Side-chain substitutions in a nanobody against a DUF2845 protein

The target was a DUF2845 domain-containing protein from Alteromonadaceae.

Target sequence: MRYFGVLFILFSLTAFAQDTNRVSNIKCKGGWVTSGTSKLEVISYCGQPKYTDVTSGDNMVKSEDLLYTIKRKDYIISFSNGKVVHMGTIK

Starting nanobody, numbered sequentially along the chain: QVQLQESGGGLVQPGGSLRLSCAASGSDISKSIMGWYRQAPGKQREPVAISLSNGTAYYAEPVKGRFTISRDNAQNKVYLQMNSLKPEDTAVYYCWLRSEDDDDISWGQGTQVTVSS

This is the structural model for those sequences.
């Protein structure tokens, strides 16, 4: 049994929830990111993300994660249907 | 200092097309996030389209499939091709730039788009 293969897939989906401390908002130079902020607003406020996990094009966009570094802290911003549903810091 | 000048707005019938242009000076757009916002009367300004420096584009849901953002890095311009225009697209459209070098944000003065039957 390849433990690595199965755990890596599940770990990817839960990694941000297990590896993050939840925050209610993030202050970016262009504005505040809160629950319900659109993806376009996040990119305009916070700039280019360090990493994007785009799950699919226009027919499979159900969840998406963006990684940002802001004032030396790393944040994961998670989207559902193009709106922020979770934000957290990475230690 | 960065300056952005929009052009290409005007009056058009529903179903028509317009191409907005934004000429940038004082910054190299190949190292910038470029985008378009719009503001309809009585509404908050909203993003319409964003192009990352590598050319990856993002669109607001109401304009997907109808609007296309594109770049001409050699001429330091960004464009918004707007097809199948609807009355709800009526707004002032603003070009927007975010520099990757210093995170500075610059806005154009806006160009009016009116879609009227």

All structures and binding effects described here were computed, and none were measured.

The first candidate combined S53I and D103E. Binder Ser53, in CDR2, hydrogen-bonded to target Gln48, while Asp103, in CDR3, grazed target Lys29. Predicted affinity was similar to that of the parent sequence, the best design so far, which was kept. Both new residues made only marginal contact, suggesting that the serine's hydrogen bond was dispensable.

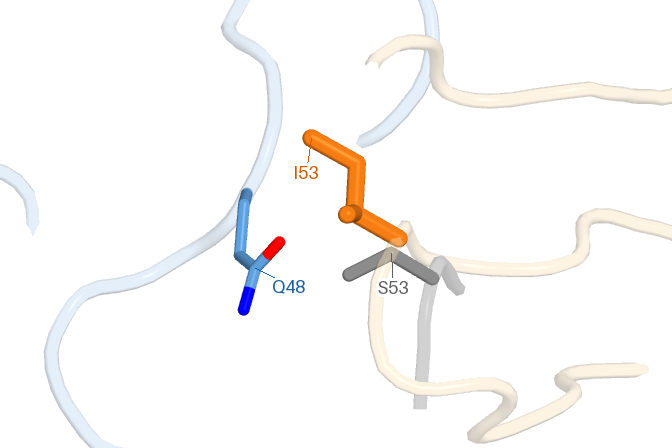
S53I beside target Gln48, with the old side chain gray, the new one orange and the target blue. Throughout, dashed lines are the polar contacts of just the one model drawn; only those that persist from model to model count as bonds in the text.

Next came Y59W, D103G and D104N. Binder Tyr59 brushed target Leu40, Asp103 brushed target Lys29, and Asp104 formed a salt bridge with that lysine. The set was predicted to be neutral and was not kept. Trp59 and Gly103 stayed peripheral, while Asn104 hydrogen-bonded to the lysine, so an uncharged polar partner apparently sufficed.

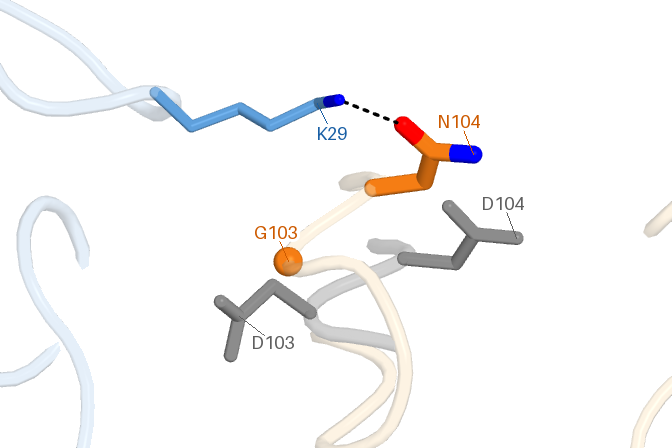
D104N and D103G near target Lys29.

Y58I and Y59S removed neighboring CDR2 rings. Tyr58 lay against target Lys39, Leu40 and Ile43, whereas Tyr59 hardly reached Leu40. The modelled interface was about as stable as before, and the parent stayed. Ile58 retained only target Leu40 and Ser59 remained marginal, implying that neither ring was essential.

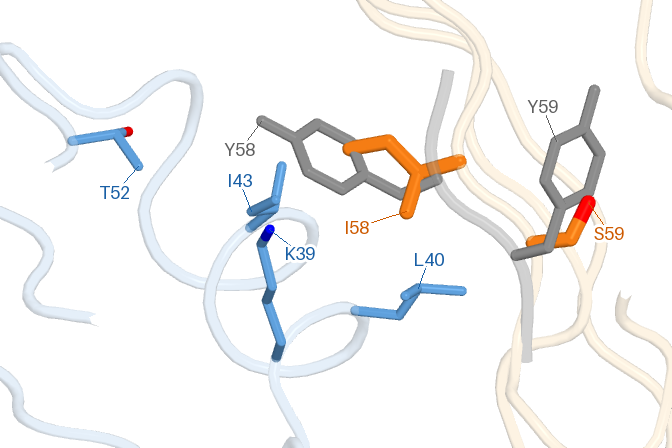
Y58I and Y59S with target Lys39, Leu40 and Ile43.

Y58I was then paired with R98K. Besides the Tyr58 contacts, this put in play CDR3 Arg98, which hydrogen-bonded to the backbone of target Tyr45 and rested on Cys46 and Gly47. The complex was expected to be far less stable, and no reliable binding arrangement emerged. Because Y58I had been tolerated earlier, suspicion fell on the lysine, which keeps arginine's charge but lacks its flat hydrogen-bonding group.

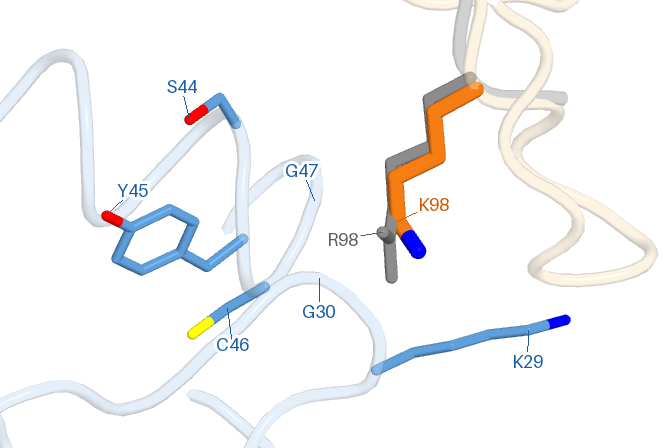
R98K among target Ser44, Tyr45, Cys46 and Gly47.

I29V and S32A altered CDR1 residues that had no consistent contact with the target. The predicted hold was neither firmer nor looser, and neither was adopted. Val29 and Ala32 also stayed clear of the target, which probably explained the indifference.

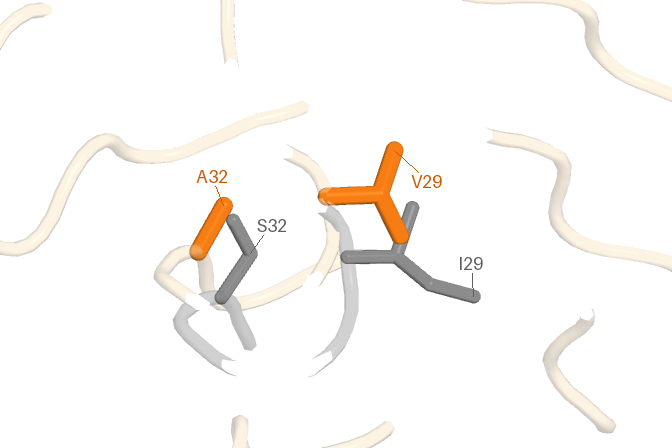
I29V and S32A, with no target residue close enough to draw.

R98H and D102W replaced the arginine lying along target Tyr45 to Gly47 and an aspartate that skimmed target Lys29. This candidate was predicted to engage the target less strongly than the parent. Its placement was uncertain, so lost backbone bonding and added tryptophan bulk remained only possible causes.

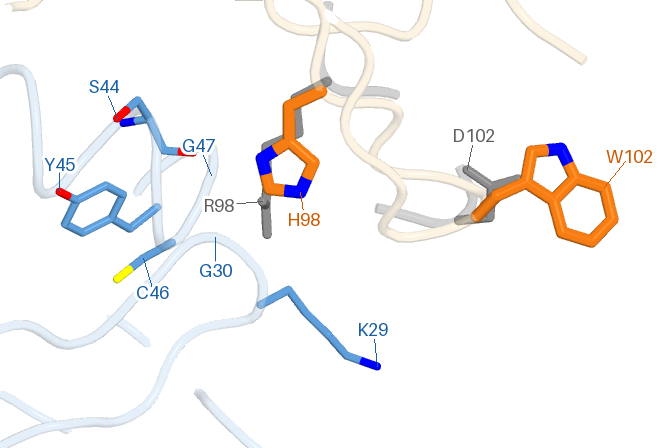
R98H and D102W near target Lys29 and Tyr45 to Gly47.

I33N, S53H and E100L converged on target Gln48. Binder Ile33 packed against it and target Gly47, Ser53 hydrogen-bonded to it, and Glu100 lay just within reach. Predicted affinity was much lower, with no dependable pose. Making position 33 polar may have spoiled its packing, although the other substitutions could equally have contributed.

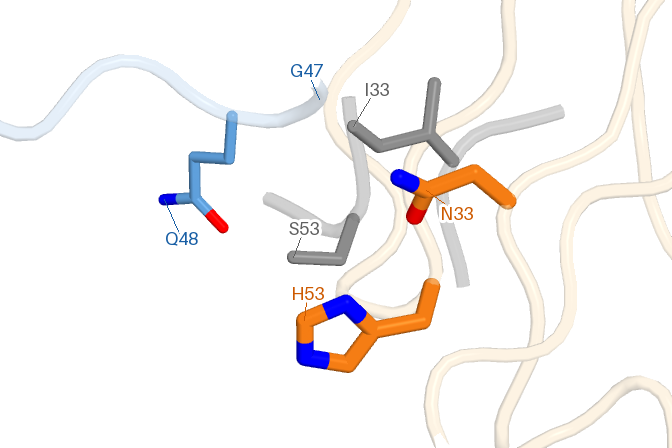
I33N and S53H beside target Gly47 and Gln48.

T56E and Y58L both lay in CDR2, where Thr56 had no lasting contact and Tyr58 covered target Lys39, Leu40 and Ile43. The pair was predicted to be highly beneficial and became the parent sequence. Glu56 formed a salt bridge with target Lys39, and Leu58 packed on that lysine and Leu40. Elsewhere, binder Asp103 took over the salt bridge to target Lys29 from Asp104, and Ile105 settled against that lysine, while Tyr37 lost its hydrogen bond to target Ser44 and Ile50 its packing there. Charge pairing plausibly helped, but could not be separated from this rearrangement.

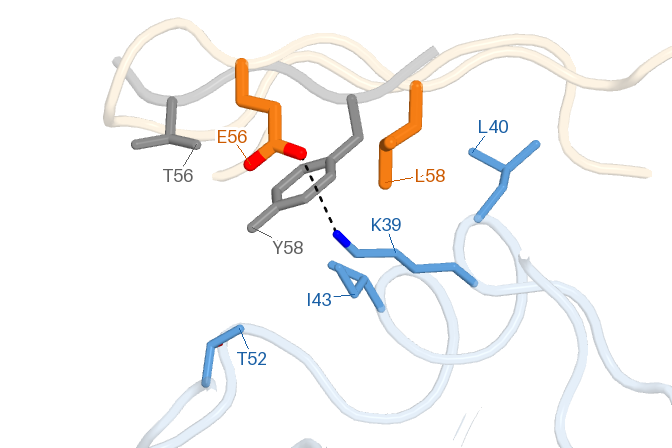
Y58L and T56E with target Lys39, Leu40 and Ile43.

R98Y and I105R followed. Binder Arg98 now hydrogen-bonded to the target backbone from Ser44 to Cys46, and Ile105 leaned on target Lys29. The computed interface was much less stable, and the pair was dropped. Tyr98 still packed on target Cys46 and Gly47 but bonded only to the Cys46 backbone, while Arg105 shifted to target Gly30. Reduced backbone bonding, or a positive charge near the target lysine, may have been responsible.

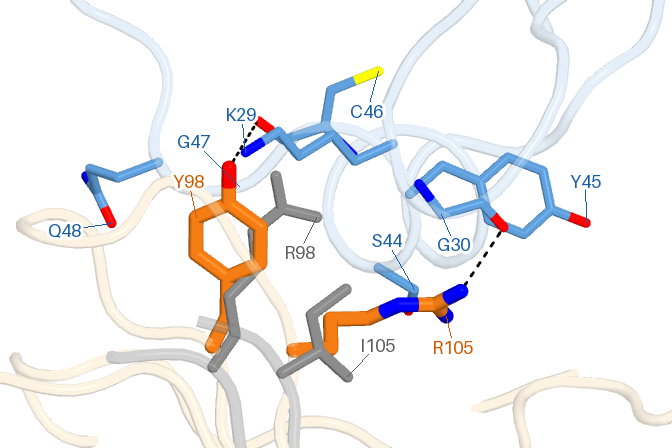
R98Y and I105R near target Lys29, Gly30 and Ser44 to Gly47.

S53I returned alongside R98N. In this parent Ser53 had no steady partner, while Arg98 held the target backbone from Ser44 to Cys46. The complex was expected to be more stable, and both substitutions were carried forward. Ile53 packed on target Gln48, and Asn98 hydrogen-bonded to target Lys29 and the Ser44 backbone. The backbones of binder Ser99 and Asp102 bonded to that lysine in place of Asp103, and Tyr37 regained its bond to target Ser44, though Glu56 and Leu58 let go of target Lys39. A short, neutral amide may have let CDR3 close around the lysine, but its share of the gain was not isolated.

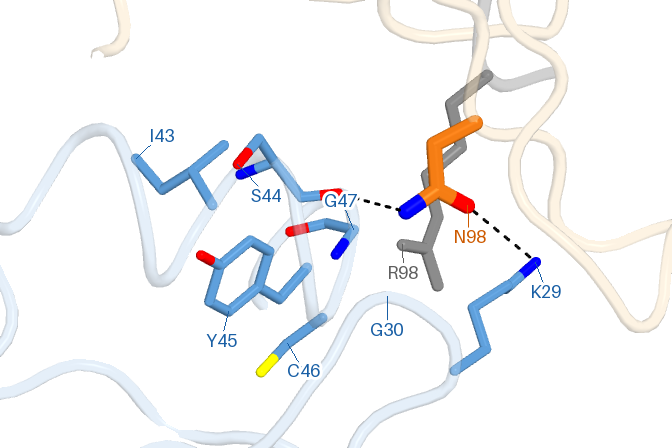
R98N with target Lys29, Ser44 and Tyr45.

I50V and Y59F changed CDR2, where Ile50 packed on target Leu40 and Ile43 and Tyr59 grazed Leu40. The predicted hold was far looser than the parent's. Phe59 remained peripheral, but Val50 no longer reached target Ile43. Since position 59 had tolerated other replacements, weaker cover of this hydrophobic helical patch seemed the likelier cause.

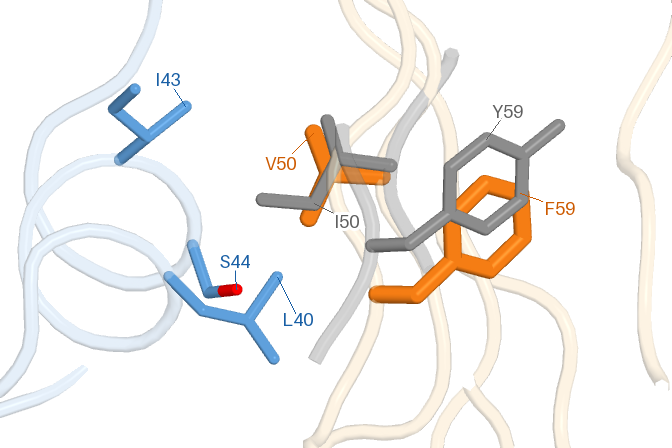
I50V and Y59F beside target Leu40, Ile43 and Ser44.

L58M and I105Y replaced a leucine touching target Leu40 and an isoleucine touching target Lys29, Gly30 and Tyr45. The candidate was predicted to engage the target much less strongly. Yet Met58 reached target Lys39, Leu40 and Ile43, and Tyr105 traded the Tyr45 contact for a hydrogen bond to the target Ser44 backbone. These contacts did not explain the decline.

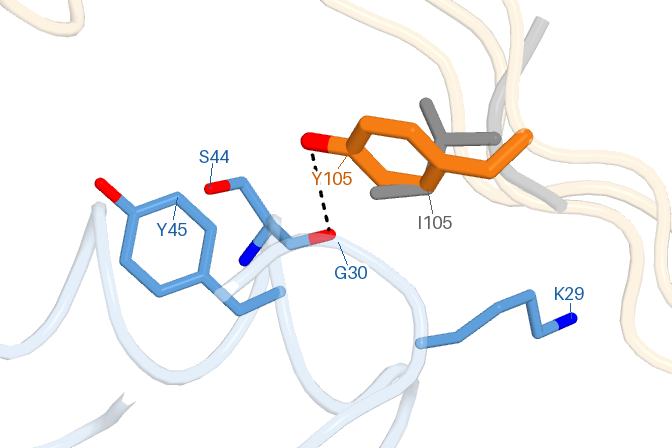
I105Y with target Lys29, Gly30, Ser44 and Tyr45.

L52N, L58I and D104E came next. Binder Leu52 skirted target Ile43 and Gln48, Leu58 rested on target Leu40, and Asp104 now scarcely met target Lys29. Predicted affinity was far below the parent's. Each replacement made much the same contacts, and binder Ile50 added packing on target Ser44, leaving the loss unexplained.

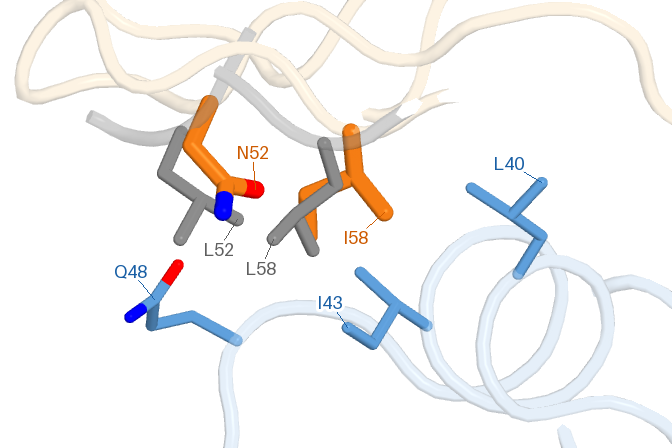
L58I and L52N near target Leu40, Ile43 and Gln48.

L52K and E100L altered the same peripheral leucine and a glutamate at the fringe of target Lys29. The pair was predicted to be strongly detrimental, and no trustworthy pose was found. Both positions had changed in earlier unfavorable candidates, hinting that their original chemistry mattered despite sparse contact.

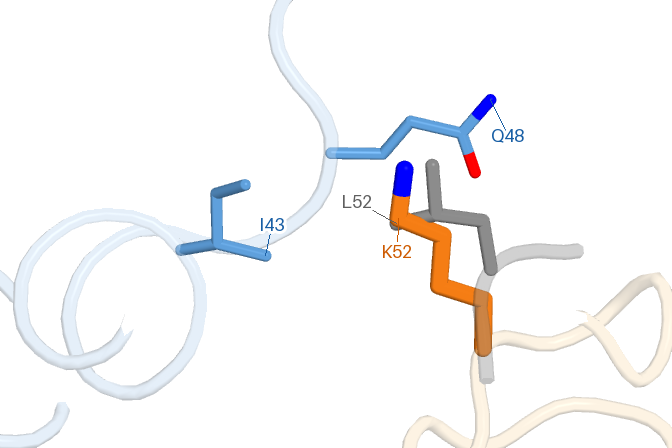
L52K beside target Ile43 and Gln48.

I50W, S99Q and I105Y enlarged binder residues at both ends of the site. Ile50 covered target Leu40 and Ile43, the Ser99 backbone bonded to target Lys29, and Ile105 touched that lysine, Gly30 and Tyr45. The modelled interface was far less stable, and the binder's position was unresolved. Crowding was plausible, but could not be assigned to one substitution.

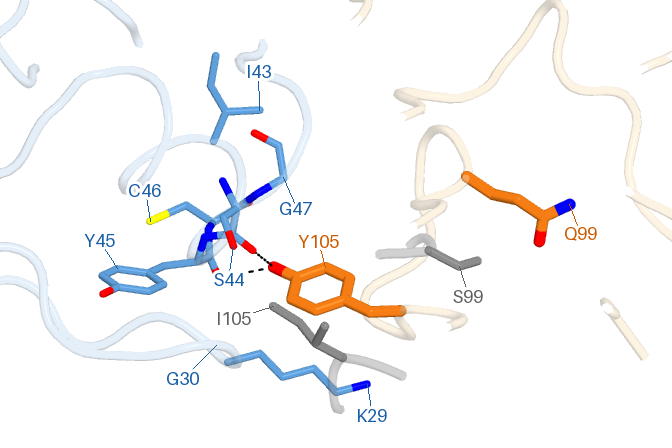
I105Y and S99Q near target Lys29, Gly30 and Ser44 to Gly47.

I33V, E100D and I105V each removed a carbon atom. Ile33 packed on target Ile43, Gly47 and Gln48, Glu100 grazed target Lys29, and Ile105 met target Lys29, Gly30 and Tyr45. The complex was expected to be more stable, and this candidate became the parent sequence. Val33 gave up target Ile43, Val105 gave up target Tyr45, and Asp100 stayed marginal. Binder Asn98, however, gained a hydrogen bond to the target Tyr45 backbone and packing on Gly47, suggesting that the trimming allowed a closer fit.

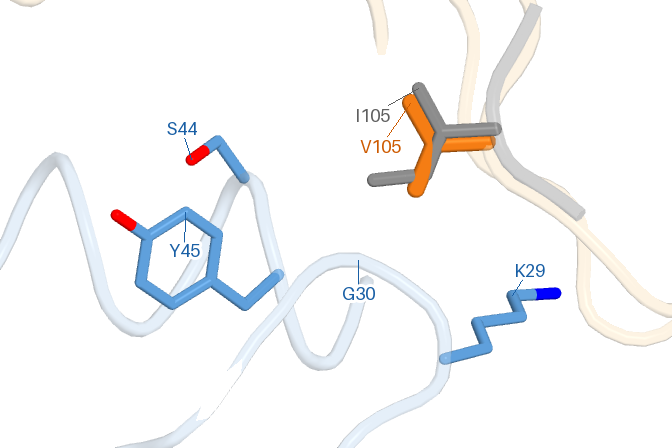
I105V with target Lys29, Gly30 and Tyr45.

W96H and D103Y changed CDR3, where Trp96 lay against target Ser44 and Asp103 brushed target Lys29. The predicted hold was much looser, so the parent was retained. His96 hardly reached the serine, while Tyr103 packed on target Lys29 and Cys46 and bonded to the lysine through its own backbone. Binder Asp104 regained its salt bridge, but Asn98 lost its bonds to target Lys29 and Ser44. The new peripheral contacts apparently could not replace the central ones.

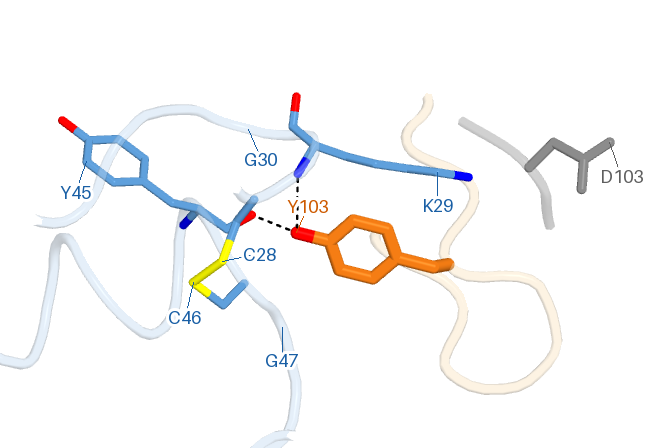
D103Y near target Lys29 and Cys46, with the old binder laid onto the new pose.

The best design carried I33V, S53I, T56E, Y58L, R98N, E100D and I105V. Its interface was modelled with confidence, and it was predicted to bind far better than the starting nanobody.

Final sequence: QVQLQESGGGLVQPGGSLRLSCAASGSDISKSVMGWYRQAPGKQREPVAISLINGEALYAEPVKGRFTISRDNAQNKVYLQMNSLKPEDTAVYYCWLNSDDDDDVSWGQGTQVTVSS

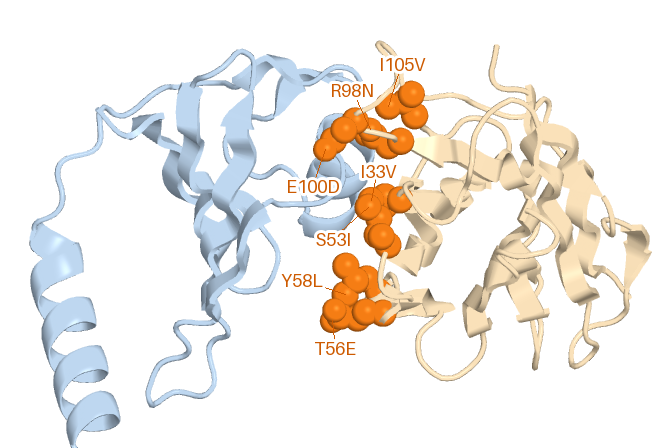
The final complex, with the target pale blue, the binder pale orange and side chains differing from the start as orange spheres.

On the target's helix, the predictions favored binder Ile50 over Leu40 and Ile43, framework Pro47 against Leu40 and Glu41, and the aromatic Tyr37 and Trp96 against Ser44. Target Gly47 and Gln48 suited aliphatic side chains at binder positions 33 and 53. Target Lys29 suited neutral hydrogen-bond partners, namely the backbones of binder positions 99 and 102 and an asparagine at 98 that also reached the target Ser44 and Tyr45 backbone, with a compact valine at 105 alongside. Glu56 and Leu58 arrived with a large predicted gain but made no steady contact in the final model.

The predictions disfavored candidates that resized Ile50, shrank Trp96, made Leu52 or position 33 polar, or placed lysine, histidine or tyrosine at 98, leucine at 100, or a bulky residue at 105. Because every candidate combined substitutions, these preferences remained inferences.